# Mutating a minibinder against a Nostocaceae response regulator

The target is a response regulator from Nostocaceae.

Target sequence: MVDTRIFIVEDEILVAREIEGHLHSLGYHVVGIAASGETALEQIAELQPNLVLVDIVLKGEQDGIAVAQQVRDRFDIPVVYLTAYVDAPTLERAKRTYPFGYILKPGLFHSKKLLKCV

Starting binder: QNSNRKEIMFAAYPIDMLMFAEYEGEDKEEALEMIKEAMEGGPESMLELYKKMLEMMEEEVDEDDEQEQILLEMFKDTLENFEEAASQ

Structure prediction before any mutation:
Amino acid sequence: MVDTRIFIVEDEILVAREIEGHLHSLGYHVVGIAASGETALEQIAELQPNLVLVDIVLKGEQDGIAVAQQVRDRFDIPVVYLTAYVDAPTLERAKRTYPFGYILKPGLFHSKKLLKCV
Amino acid sequence: QNSNRKEIMFAAYPIDMLMFAEYEGEDKEEALEMIKEAMEGGPESMLELYKKMLEMMEEEVDEDDEQEQILLEMFKDTLENFEEAASQ
């Protein structure tokens, strides 16, 4: 089986750590976490992960979609977006980077099912 | 080469399904076991489980809520890309 080494780009550290915890439960390896696009690109070049999770909405000069494009263009590493609610133009921008998929950030999806909690 | 990339490509599904199960208040141990079994079954097993997740989402999202419909479109688009990859 392929050894999946994952890098996370997310500016909310608690969100990033929660996602990391889920990945560990599934048997994956998180090789790094960065809170900004520039730091992420530097560390990705050094660590050479084989999958990158990127928050669509990042603080700083580069948004998550711009970061994802560079990850694909510079390193040929697949990207999955960490997503919240976005508008249609943002979705169209994201689609043009040909991501592997989208992951819901904690606390965003449909609250109806939360009533099932014990 | 392409099959290796395909396996990496399918790494995203387990994460998303586990997050969805946790968000829905499902038994984490049961969800994790189901997801891990699908992972061992390969891309077709993963696609089947992901489709079941999408069916649940589709039944629960508000047809009149633009934001929920955009999210559903994101996951349907992801599935279409992975179905194409799995068929190669």

All structures and outcomes here are computed predictions rather than measurements, and real binding may differ.

## Round 1: D16Q+E24Q

Q: What happens when two of the binder's helix 1 acids become glutamine?

A: D16Q+E24Q outperforms the starting design in silico and becomes the parent, the design on which new mutations are made. Asp16 hydrogen-bonds to the backbone of target Leu104, whereas Gln16 bonds to that of Tyr102. Glu24 only grazes the target, but Gln24 reaches its Leu114 backbone. Neutral amides can both donate and accept hydrogen bonds, which may help, though the pose also shifts and neither mutation is tested alone.

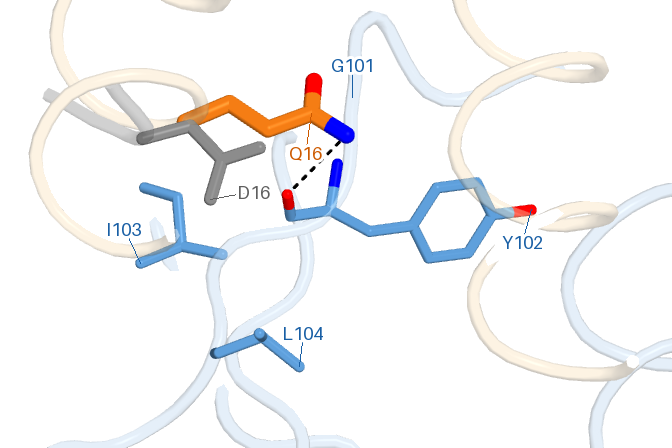
D16Q, with the old side chain in gray, the new one in orange, and target residues Gly101 to Leu104 in blue. Dashes in these pictures mark polar contacts in a single prediction; the discussion ignores those that don't recur across predictions.

## Round 2: E7A+E26M

Q: Does it matter if the binder loses glutamates from helix 1 and the following loop?

A: E7A+E26M ties with the parent, which stays. Binder Glu7 and Glu26 give up hydrogen bonds to the target backbone at Val2 and Lys116, respectively. Ala7 still touches target Val2, while Met26 finds no lasting partner. Those bonds appear dispensable.

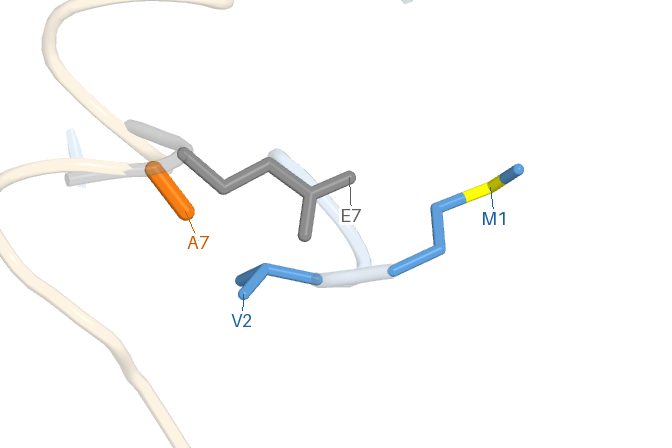
E7A beside target Met1 and Val2.

## Round 3: E22V+E60P

Q: How does the binder fare with valine in helix 1 and proline in helix 3?

A: The prediction hardly moves, so E22V+E60P is set aside. Binder Glu22 hydrogen-bonds to target His22 but sits near the like charge of target Glu18. Val22 simply rests against the histidine, so lost repulsion may offset the lost bond. Binder position 60 stays peripheral.

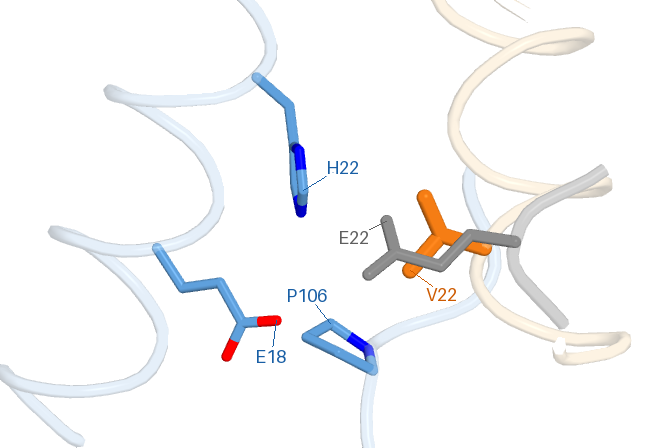
E22V with target Glu18, His22 and Pro106.

## Round 4: M17V+K28Q

Q: What comes of shortening binder Met17 and neutralizing Lys28?

A: M17V+K28Q comes out level with the parent and is dropped. Position 17, in helix 1, has no consistent target contact either way. On helix 2, Gln28 retains the lysine's hydrogen bond to target His22, suggesting that this contact needs no positive charge.

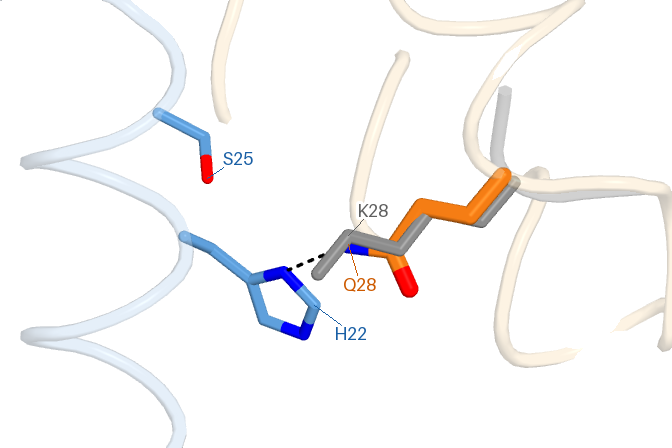
K28Q near target His22 and Ser25.

## Round 5: F10H+E73Q

Q: What if the binder takes histidine in helix 1 and glutamine in helix 4?

A: In silico, F10H+E73Q underperforms, and the parent stands. His10 engages target Val2 and Tyr28, where Phe10 only skims Tyr28. Binder Glu73 touches target Leu91 and forms a salt bridge with Lys95, and Gln73 does neither. The pose shifts too, costing contacts early in helix 1, so the salt bridge cannot be singled out as the cause.

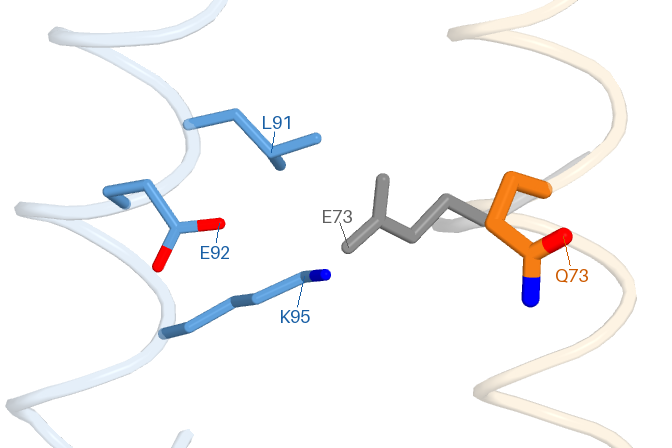
E73Q with target Leu91, Glu92 and Lys95.

## Round 6: I8V+P14A

Q: How do two smaller residues in binder helix 1 compare?

A: I8V+P14A outperforms the parent in silico and replaces it. Like Ile8, Val8 meets target Asn50 and Leu51, but it trades Val2 for Phe100. Ala14 keeps the proline's contact with target Leu26 and restores a backbone NH. A better nonpolar fit or a more regular helix could account for the gain.

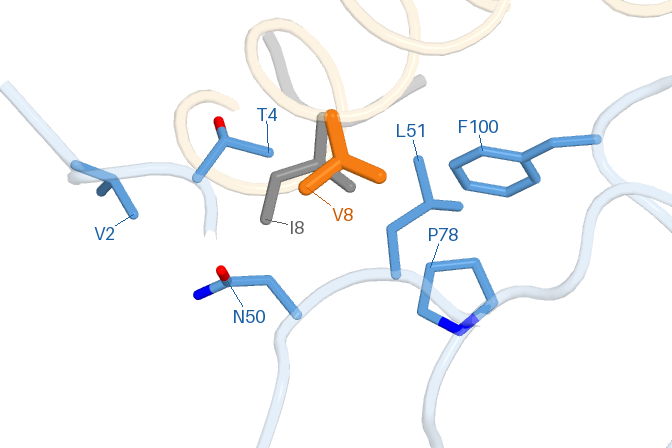
I8V among target Val2, Asn50, Leu51 and Phe100.

## Round 7: M9L+E26M

Q: What follows from removing one binder methionine and adding another?

A: M9L+E26M makes no clear difference and is not kept. In helix 1, Leu9 lies against target Phe100 just as Met9 does, so either nonpolar chain seems acceptable beside that ring. Binder loop position 26 has no stable partner before or after.

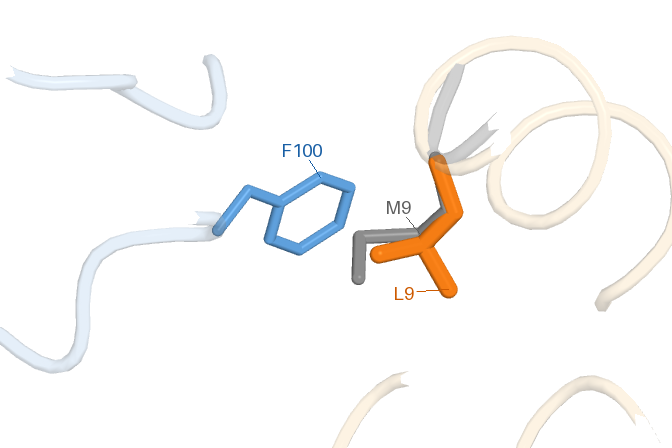
M9L next to target Phe100.

## Round 8: Y23G+E60R

Q: What happens when binder Tyr23 loses its side chain and position 60 reverses charge?

A: Y23G+E60R matches the parent, which remains. Tyr23 in helix 1 leans on target Leu104 and Phe109, while Gly23 hardly reaches the surface. On helix 3, Arg60 gains a contact with target Lys112. Either the tyrosine ring contributes little or the second mutation masks its loss.

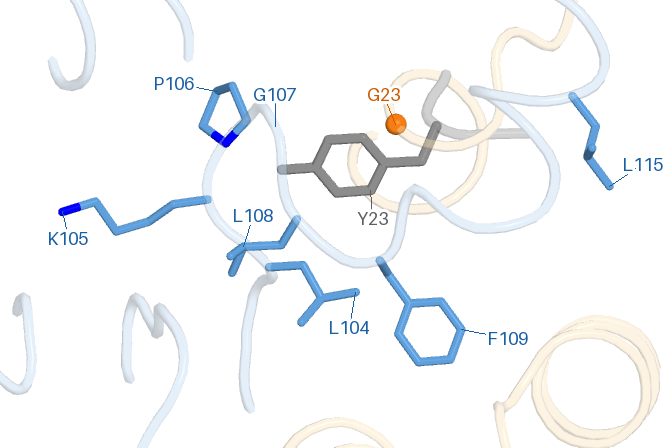
Y23G beside the target stretch from Leu104 to Phe109.

## Round 9: A11P+L32F+E68F

Q: How does the binder respond to proline in helix 1 and phenylalanines in helices 2 and 4?

A: A11P+L32F+E68F underperforms by a wide margin in silico and is discarded. Ala11 touches target Tyr28, and Pro11 adds Thr4, Ile6 and Leu51, but binder Ile15 and Leu18 both lose target Leu26. Phe32 keeps the leucine's partners, while Phe68 loses the glutamate's contact with target Leu114. Proline may distort helix 1, although the phenylalanines could share the blame.

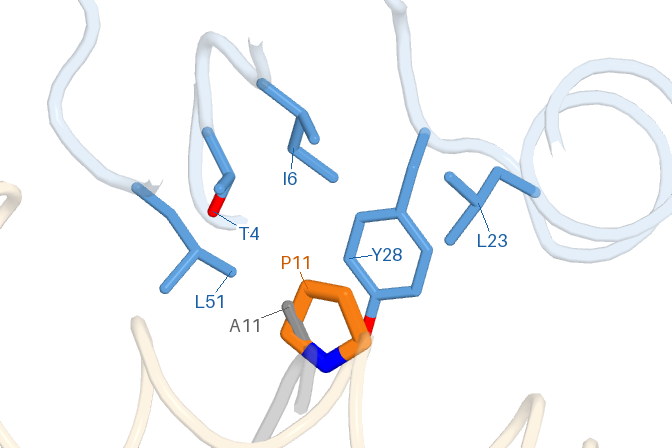
A11P among target Thr4, Ile6, Tyr28 and Leu51.

## Round 10: R5I+I35W

Q: What do isoleucine in binder helix 1 and tryptophan in helix 2 bring?

A: The parent stays, because R5I+I35W underperforms in silico. Ile5 preserves the arginine's contact with target Phe100. Ile35 brushes target Leu26, but Trp35 makes no sustained contact. Despite new contacts near the target's C-terminus, binder Ile15 loses target His22 and Leu26. The bulky ring may disturb how the binder's helices sit together.

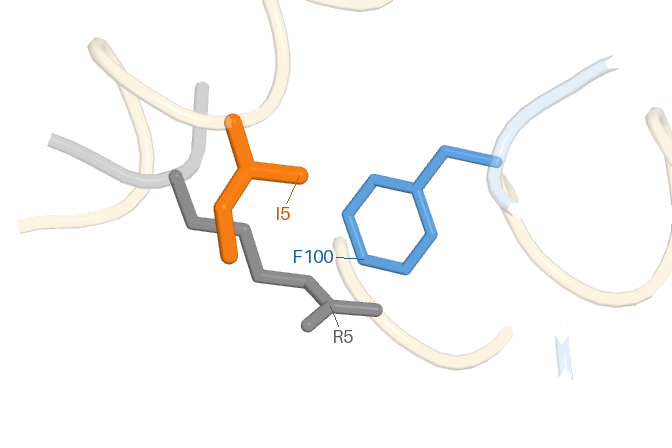
R5I beside target Phe100.

## Round 11: E22D+K28L

Q: What if two binder residues facing target His22 change together?

A: E22D+K28L finishes even with the parent and is left behind. Where Glu22 simply touches the histidine in this parent, Asp22 hydrogen-bonds to it but lies near negatively charged target Glu18. Leu28 keeps only a trace of the lysine's contact. These small gains and losses may cancel.

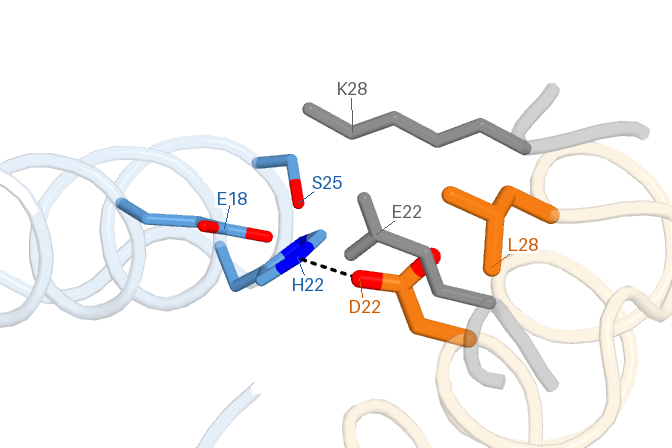
E22D+K28L with target Glu18, His22 and Ser25.

## Round 12: E7R+Y13R+E73P

Q: How do two arginines in binder helix 1 and a proline in helix 4 fare?

A: With E7R+Y13R+E73P, performance is about the same and the parent is retained. Position 7 stays marginal, while Arg13 turns the tyrosine's glancing contact with target Phe100 into a hydrogen bond to its backbone. Pro73 loses target Leu91 and the Lys95 salt bridge, so that bridge appears nonessential, at least in this combination.

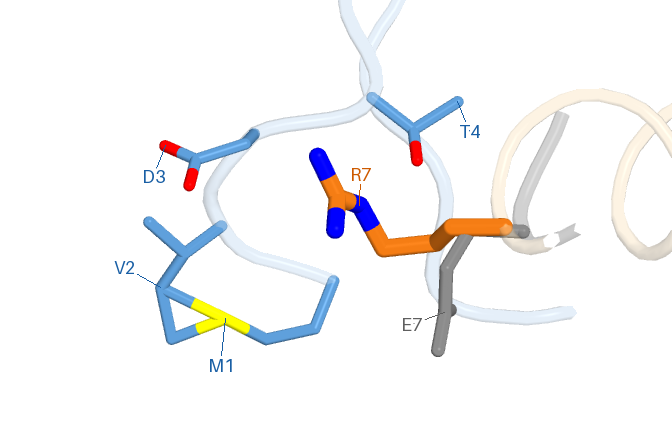
E7R near target residues Met1 to Thr4.

## Round 13: K28R+K36F

Q: Does replacing two lysines in binder helix 2 change anything?

A: K28R+K36F is on a par with the parent and is not adopted. Lys28 touches target His22, and Arg28 hydrogen-bonds to both His22 and Ser25. Phe36 stays against target Leu26 but cannot make the lysine's bond to the Ser25 backbone. One polar contact may be standing in for another.

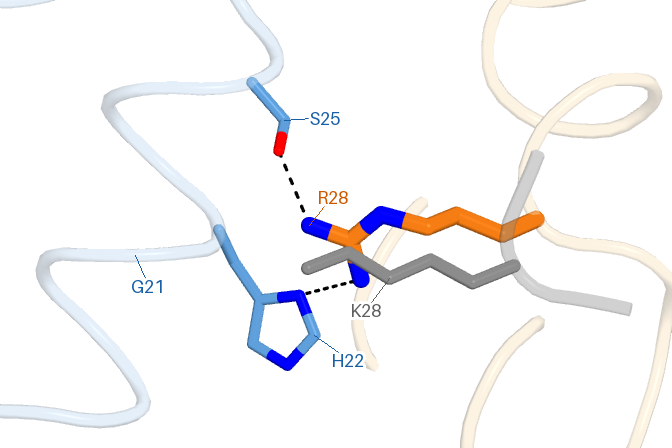
K28R with target Gly21, His22 and Ser25.

## Round 14: F75M+F82M+A85V

Q: What is the effect of reshaping the nonpolar side chains of binder helix 4?

A: F75M+F82M+A85V outperforms in silico, giving a new parent. Phe75 contacts target Leu104, and the more flexible Met75 reaches Tyr102 as well. Positions 82 and 85 have no persistent target contact on either side of this comparison, so any effect there is probably internal. Elsewhere, binder Gln16 gains a hydrogen bond to the target's Leu104 backbone. The helices may seat better, but the credit belongs to the set.

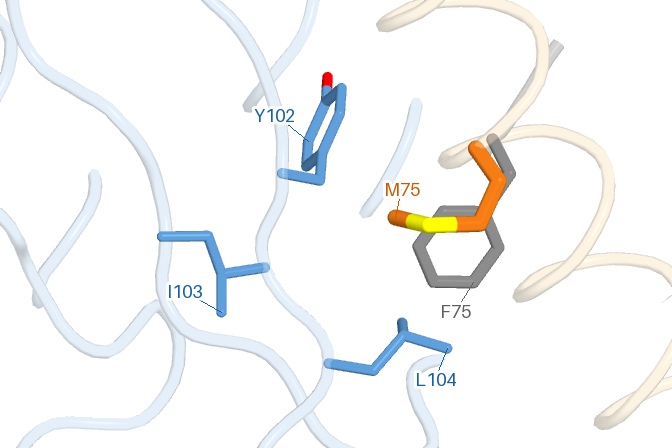
F75M beside target Tyr102, Ile103 and Leu104.

## Round 15: A12T+Y23D

Q: What happens with threonine and aspartate in binder helix 1?

A: The A12T+Y23D design outperforms the parent in silico and takes its place. Thr12 keeps the alanine's contact with target Val80 and adds Ile103. Tyr23 touches target Phe109 and bonds to the Lys113 backbone, whereas Asp23 hydrogen-bonds to the backbone of Gly107, Leu108 and Phe109. A short carboxylate is well suited to a loop's NH groups, a plausible benefit that cannot be separated from that of Thr12.

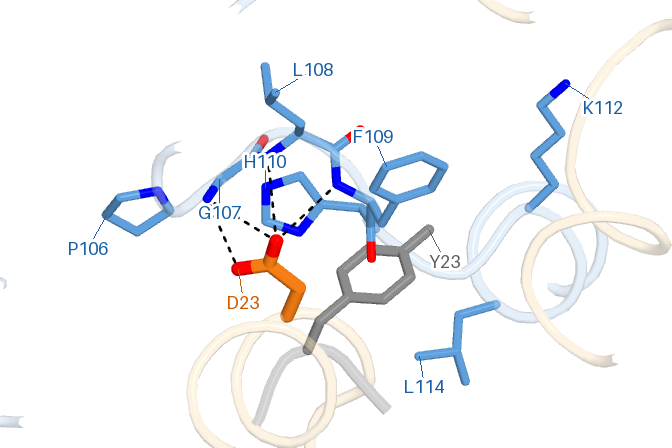
Y23D with target Gly107, Leu108 and Phe109.

## Round 16: N4Y+I70Y

Q: How do tyrosines in binder helices 1 and 4 play out?

A: N4Y+I70Y underperforms in silico and is dropped. Tyr4 settles against target Pro78 and Phe100, where Asn4 makes only faint contacts. Ile70 spans target Val86, Asp87 and Ala88, but Tyr70 retains just Ala88. Nearby, binder Leu71 loses target Tyr85, and binder Glu73 loses target Leu91 and Lys95. The larger ring at position 70 may be unseating this stretch of helix.

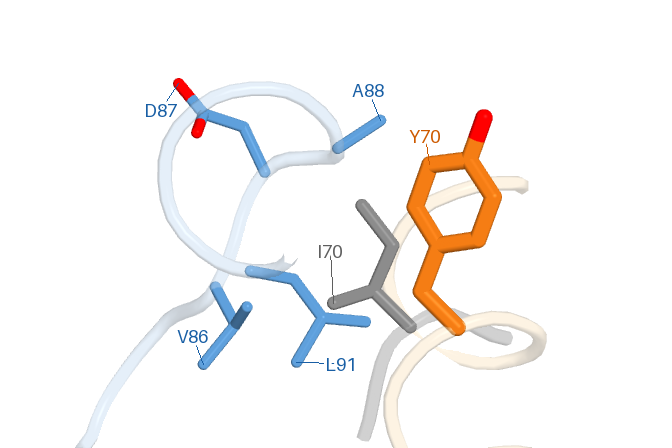
I70Y with target Val86, Asp87, Ala88 and Leu91.

## Round 17: M9L+M19I+M57F

Q: What if three binder methionines become other nonpolar residues?

A: M9L+M19I+M57F draws with the parent, which is kept. In helix 1, Leu9 reaches target Phe100, which Met9 no longer holds, and Ile19 adds target Phe109 to the methionine's His22 and Pro106. In helix 3, Phe57 inherits the contact with target Phe109. The added contacts bring no evident advantage.

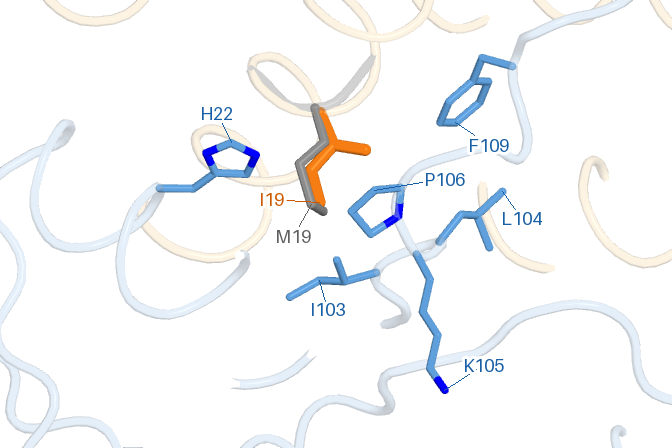
M19I among target His22, Pro106 and Phe109.

## The resulting design

The best design comes from round 15 and far outperforms the start in silico, with a confidently predicted interface. It carries I8V+A12T+P14A+D16Q+Y23D+E24Q+F75M+F82M+A85V.

Final binder: QNSNRKEVMFATYAIQMLMFAEDQGEDKEEALEMIKEAMEGGPESMLELYKKMLEMMEEEVDEDDEQEQILLEMMKDTLENMEEVASQ

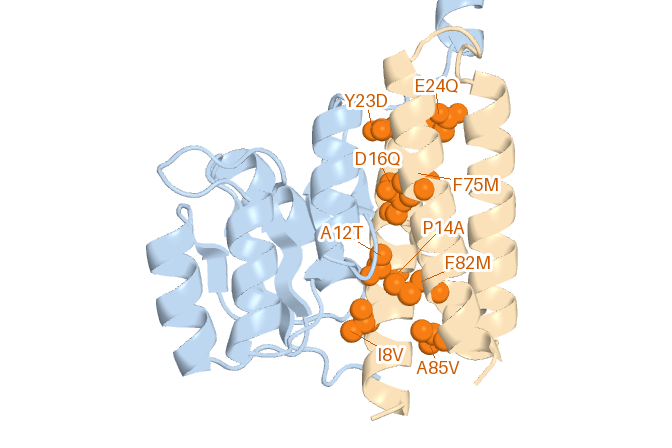
The whole final complex, with the target in pale blue, the binder in pale orange and side chains that differ from the start as orange spheres.

## What this target wants from a binder

The predictions favor a helix 1 face of compact, mostly nonpolar side chains. Binder Val8 fits against target Leu51, Pro78 and Phe100, and binder Thr12 against target Val80 and Ile103. The binder's Ala14, Ile15, Leu18 and Met19 cover the target helix around His22 and Leu26.

They also favor polar groups that meet exposed target backbone: glutamine at binder position 16 for target Leu104, and aspartate at 23 with glutamine at 24 for the target loop from Gly107 to Phe109. Each arrives with another mutation, so its individual value is inferred.

On helix 4, the favored design uses nonaromatic, hydrophobic Ile70, Leu71, Met74 and Met75 against the target's Tyr85 to Ala88 stretch, Tyr102 and Leu104. Binder Glu73 and Asp77 pair with target Lys95, though the Glu73 bridge can be lost without penalty in one combination. Binder positions 7, 9, 22, 26, 28 and 60 tolerate the substitutions tried.

The predictions disfavor the combinations that put proline at binder position 11, tryptophan at 35 or tyrosine at 70, as well as F10H+E73Q. Each gains contacts in one place while losing established ones elsewhere, so judge a new side chain by how the whole interface sits afterward.